A phenylalanine on the strand at the target's N-terminus is the landmark of this site, which also takes in helical surface with a mix of hydrophobic and charged side chains. The target is a plasmid stabilization protein from Bacteroidota (possibly one domain of it), and the binder is a nanobody, numbered sequentially rather than by an antibody scheme. All structures and binding effects here are computed, not measured.

Target: MNFETSRQFDKMIFKIKDQSVKIRLKKIILRIAEAKNLNEIPNLTPIVGHPNYYRIKFGDYRVGISLEEDTIWFLYFGKRDESTYKKFP

Starting nanobody: QVQLVESGGGLVQAEGSLRLSCLVSGDISNAYAGGWYRQAPGKQREFVARIIDSGRIKYADSVRGRFTISKDNSKKTLYLQMGSLQPEDTAVYYCRLRGWGSYWGQGTQVTVSS

At the outset, the binder's Y32 in CDR1 lies against target F3, K26, I29 and L30. In CDR2, D53 pairs with target K26 and S54 hydrogen-bonds to target E34. In CDR3, R96 and R98 pair with target E4, while W100 rests on the helices. Mutations are always the binder's, and each variant is built on, and compared with, the running best.

With W100F, predicted binding improves. The tryptophan sits against target I13, K22, L25 and K26 and hydrogen-bonds to the I13 backbone. Phenylalanine loses that bond but keeps the neighbors and adds I16, so the smaller ring probably fits this nonpolar pocket better. It becomes the running best.

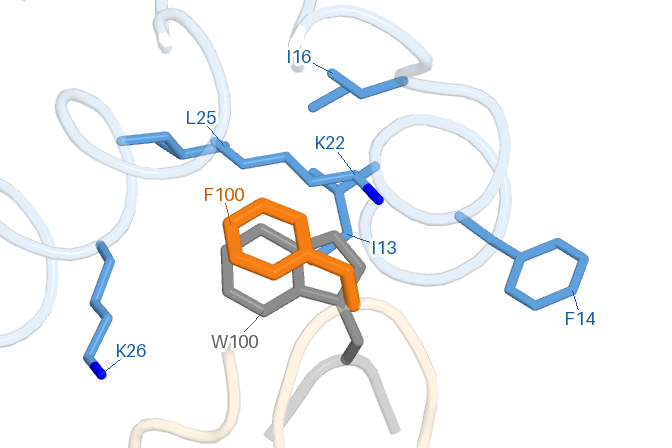
W100F beside target I13, I16, K22, L25 and K26, with the old side chain gray, the new one orange and the target's residues blue. Throughout, dashed lines are the polar contacts of just the one model drawn; the text follows the consensus of the predictions, so the two can differ.

All told, the R50M+Y103M variant is predicted to bind about as well. Binder R50 in CDR2 leans on target F3, and Y103 in CDR3 grazes target F14. Neither methionine holds a contact, though a new salt bridge from binder K58 to target E4 may compensate. The running best stands.

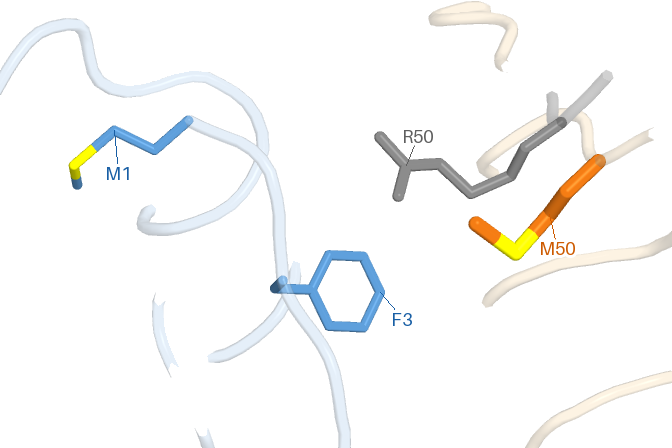
R50M near target M1 and F3.

Y32F+R50Q+D53N+S54N renders the binder less potent in the prediction. No reliable complex emerges, so the new contacts are unknown. D53N removes the charge that pairs with target K26, a plausible cost, but the mutations can't be separated. None is kept.

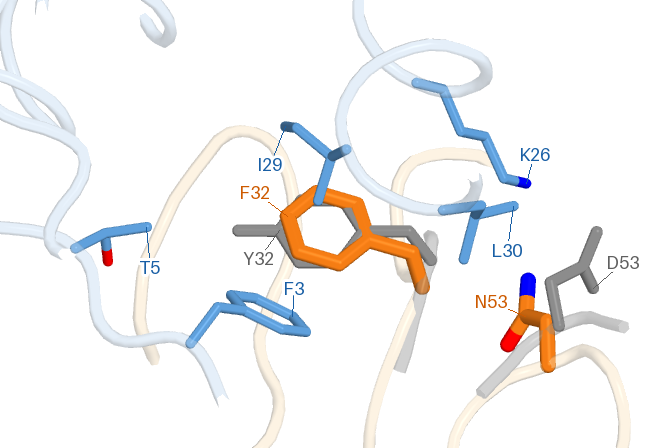
Y32F and D53N with target F3, K26, I29 and L30.

For R56K+R98E+F100Y+G101S, the computed consequence is a large loss in complex formation. Again the binder's placement is uncertain. R98E puts an acid where arginine paired with target E4, and F100Y brings a hydroxyl to the nonpolar pocket. Either could hurt, and the set is dropped.

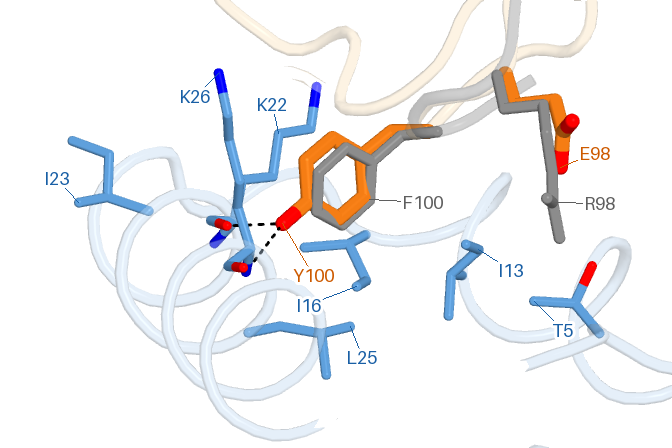
F100Y and R98E with target T5, I13, I16, K22, L25 and K26.

With S54Y, predicted binding weakens. Tyrosine lies across target L30 and E34 but gives up serine's hydrogen bond to E34, and binder R50 and K58 lose touch with the target's N-terminal end. The added surface apparently doesn't repay those losses, so serine stays.

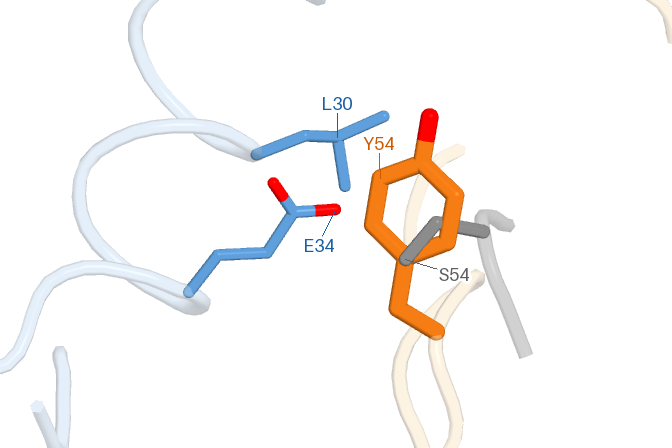
S54Y next to target L30 and E34.

All told, the F100L variant is expected to bind far more weakly, and no dependable binding mode is found. Leucine is still hydrophobic, but presumably can't span the pocket from target I13 to K26 as a flat ring does. F100 stays.

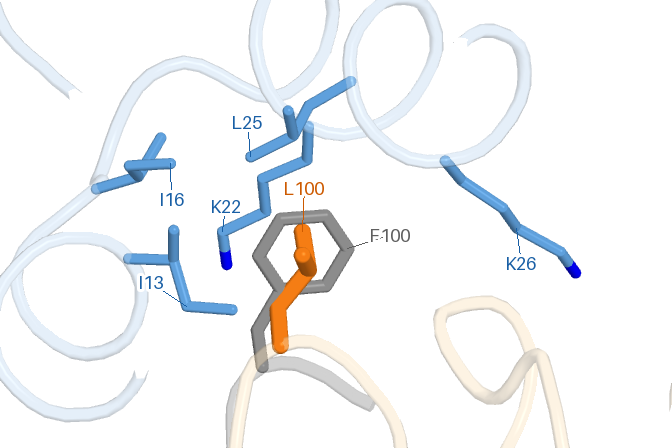
F100L among target I13, I16, K22, L25 and K26.

Y32F+S54N+R98S+G99P renders the binder a weaker predicted partner. The set alters the hydrogen-bond donor to target E34, removes the arginine beside target F3 and E4, and stiffens CDR3 with proline near target I13. Without a trustworthy structure, the cause stays open, and nothing carries forward.

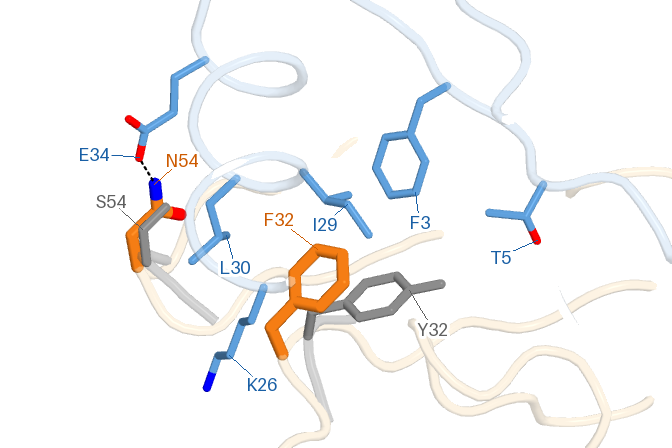
Y32F and S54N with target F3, K26, I29, L30 and E34.

For Y32F+S54T+R56S+R98L, the computed consequence is a gain. F32 keeps all the tyrosine's neighbors. T54 preserves the hydrogen bond to target E34 and also nestles against it, while S56 only brushes the E34 side chain that arginine used to lean on. L98 stays against target F3 without the salt bridge to E4. No single mutation can take the credit, but that bridge and the tyrosine hydroxyl both look dispensable here. This is the new running best.

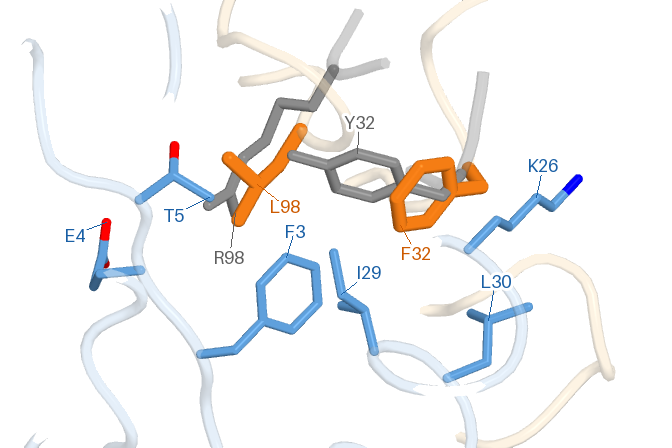
Y32F and R98L with target F3, E4, K26, I29 and L30.

With F32V, predicted binding weakens sharply. Valine still reaches target F3, K26, I29 and L30, so the list of neighbors doesn't explain the drop. Most likely a short, branched side chain touches the walls without filling the space between them. F32 is retained.

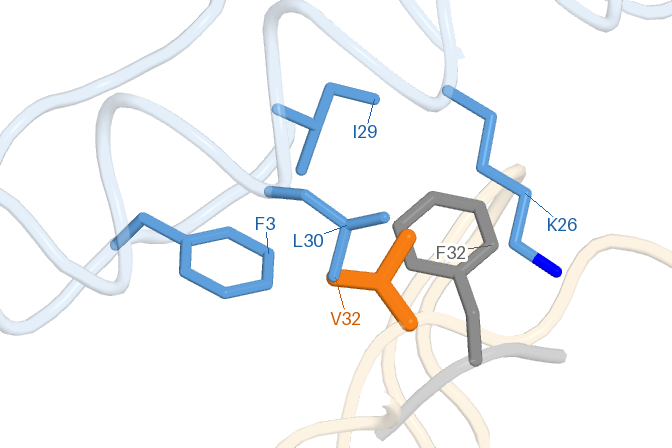
F32V amid target F3, K26, I29 and L30.

All told, the G101A variant is predicted to bind about the same. Glycine's backbone hydrogen bond to target D10 gives way to a glancing contact, suggesting that this bond contributes little. The running best is unchanged.

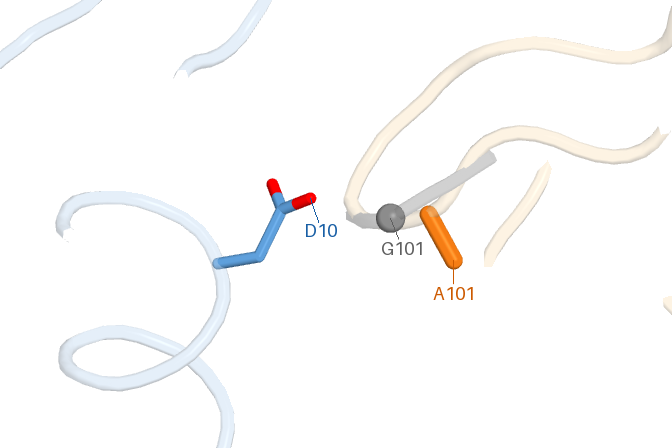
G101A beside target D10.

I52Y+D53R+R96H+F100W renders the binder far less potent in the model, with no convincing complex. D53R points a positive charge toward target K26, R96H likely breaks the pairing with target E4, I52Y adds bulk by target L30 and A33, and F100W undoes the earlier gain. Any of these could contribute, and all are discarded.

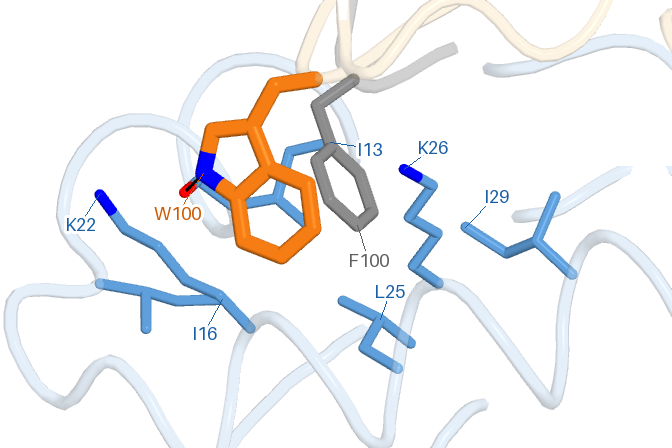
F100W with target I13, I16, K22, L25, K26 and I29.

For N30D+L98M+F100E+G101N, the computed consequence is a large loss. The complex is too uncertain to read contacts from. Replacing the ring at binder position 100 with a charge, beside target I13, L25 and I29, is the obvious suspect, though it isn't tested alone. The running best stands.

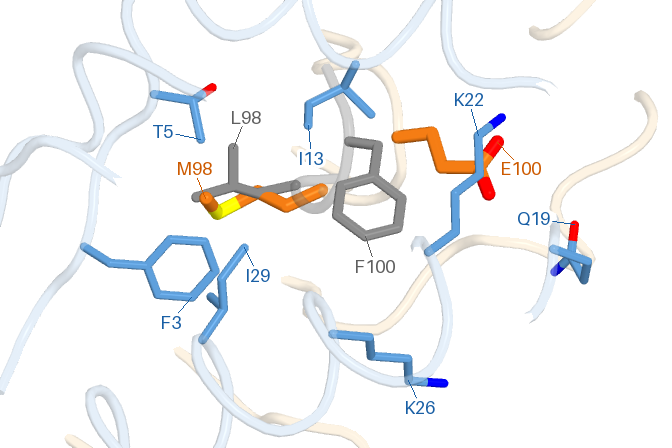
F100E and L98M, laid onto the earlier design's pose, with target F3, T5, I13, K22, K26 and I29.

With A33M+G34M, predicted binding improves. In CDR1, M33 meets target F3 as alanine did, but offers a longer, flexible nonpolar side chain. Position 34 has no lasting target contact before or after, so any effect there is probably indirect. Binder I52 now reaches F3 while L98 leaves it, and D53 settles against target K26 and L30. The pair enters the running best, with the credit undivided.

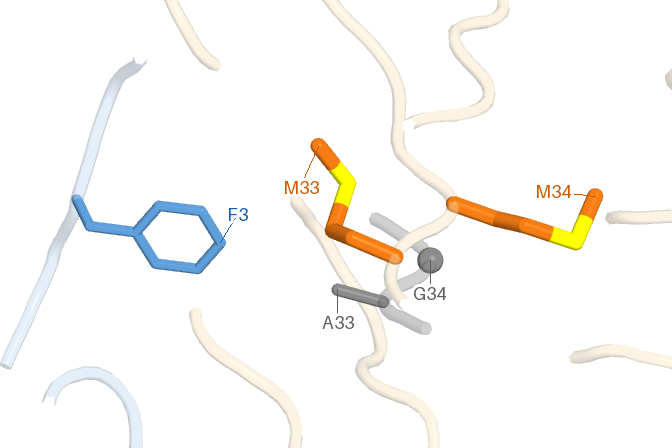
A33M and G34M near target F3.

All told, the T54F variant is expected to bind more weakly. Threonine's hydrogen bond and close fit to target E34 are traded for a faint contact with L30. As with tyrosine, a ring seems a poor substitute for a small hydroxyl side chain, so T54 stays.

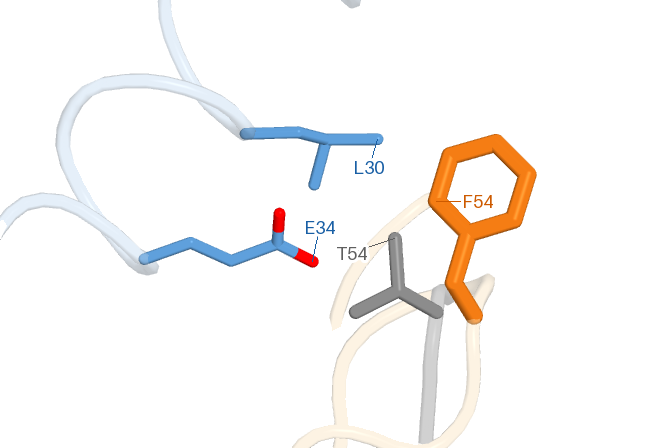
T54F next to target L30 and E34.

G101P renders the binder less potent in the prediction. Proline presses on target F14, which glycine only skims, but binder M33 and I52 come off target F3, even as L98 returns to it. Since alanine was tolerated, proline's backbone constraint may be shifting the fit. Glycine is kept.

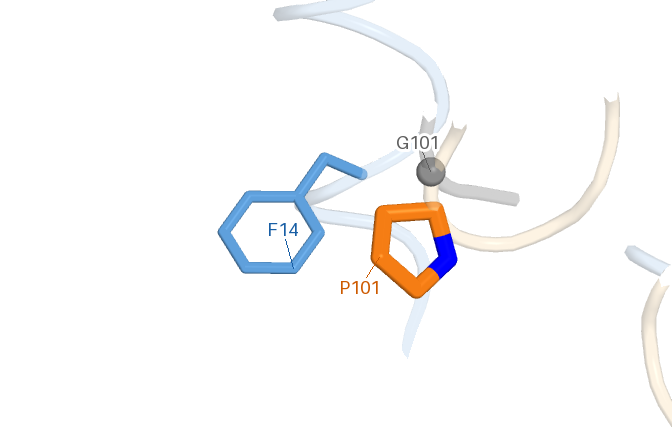
G101P beside target F14.

For F100L on this newer background, the computed consequence is again a large loss. This time the contacts can be read: leucine holds only target K22, letting go of I13, I16, L25 and K26. That supports the idea that it underfills the pocket, and it is not adopted.

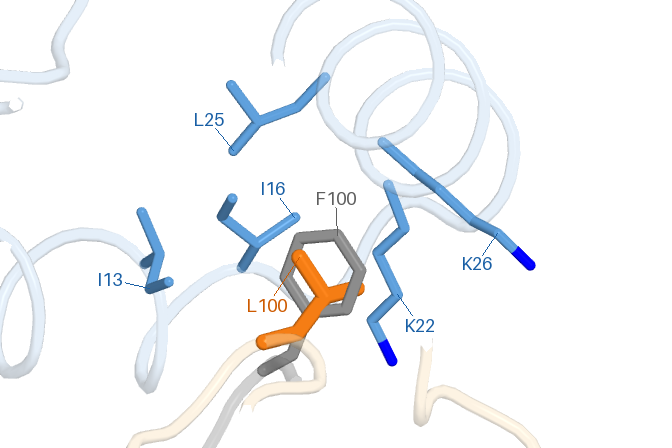
F100L with target I13, I16, K22, L25 and K26.

With F100S, predicted binding falls steeply. Serine only grazes target I13 and F14, leaving the pocket essentially empty, and binder I52 and D53 also lose contacts. The ring may help seat the whole nanobody, and it remains in place.

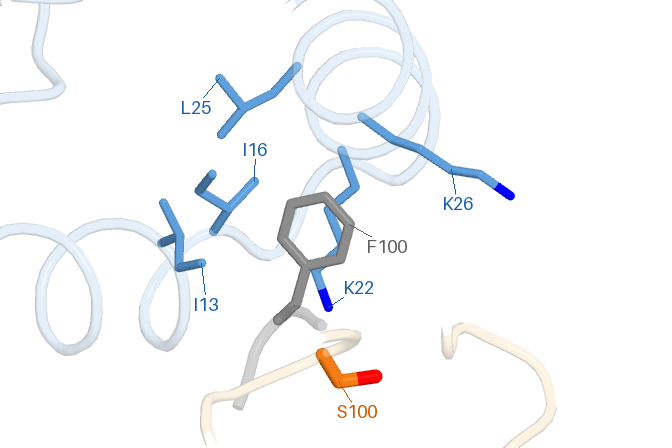
F100S with target I13, I16, K22, L25 and K26.

All told, the A31I variant is predicted to bind more strongly. In CDR1, alanine just brushes target K26, and isoleucine makes no persistent target contact. Binder F32 regains target L30 while I52 and D53 shed some contacts, so the contacts don't clearly explain the gain. An effect on loop shape is possible. The mutation is kept.

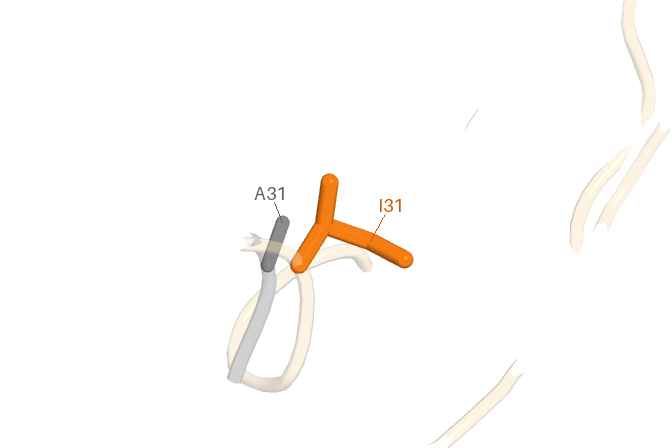
A31I, with no target residue close enough to be drawn.

The best design overall is therefore A31I+Y32F+A33M+G34M+S54T+R56S+R98L+W100F, predicted to bind far better than the starting nanobody, with a confidently modelled interface.

Final nanobody: QVQLVESGGGLVQAEGSLRLSCLVSGDISNIFMMGWYRQAPGKQREFVARIIDTGSIKYADSVRGRFTISKDNSKKTLYLQMGSLQPEDTAVYYCRLLGFGSYWGQGTQVTVSS

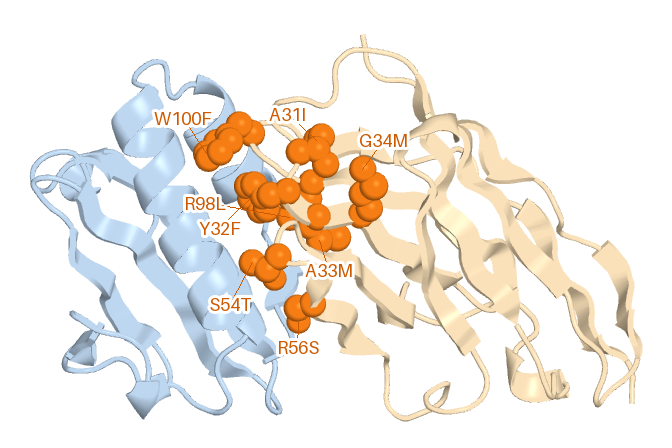
The whole final complex, with the target pale blue, the binder pale orange and the side chains that differ from the start as orange spheres.

For this target, the predictions chiefly favor two aromatic anchors. Binder position 100 wants phenylalanine in the pocket around target I13, I16, K22 and K26, where tryptophan is second best and leucine or serine is very costly. Binder position 32 wants a ring against target K26, I29 and L30, where valine falls far short.

Around those anchors, the favored design covers target F3 with M33 and target L30 with I52, and places a small hydroxyl side chain at binder position 54 to hydrogen-bond to target E34. It also keeps binder D53 paired with target K26 and binder R96 with target E4 and D10, although neither residue was mutated alone. The predictions argue against shrinking either anchor, putting an aromatic at position 54 or proline at 101, and, less certainly, placing like charges opposite target E4 or K26.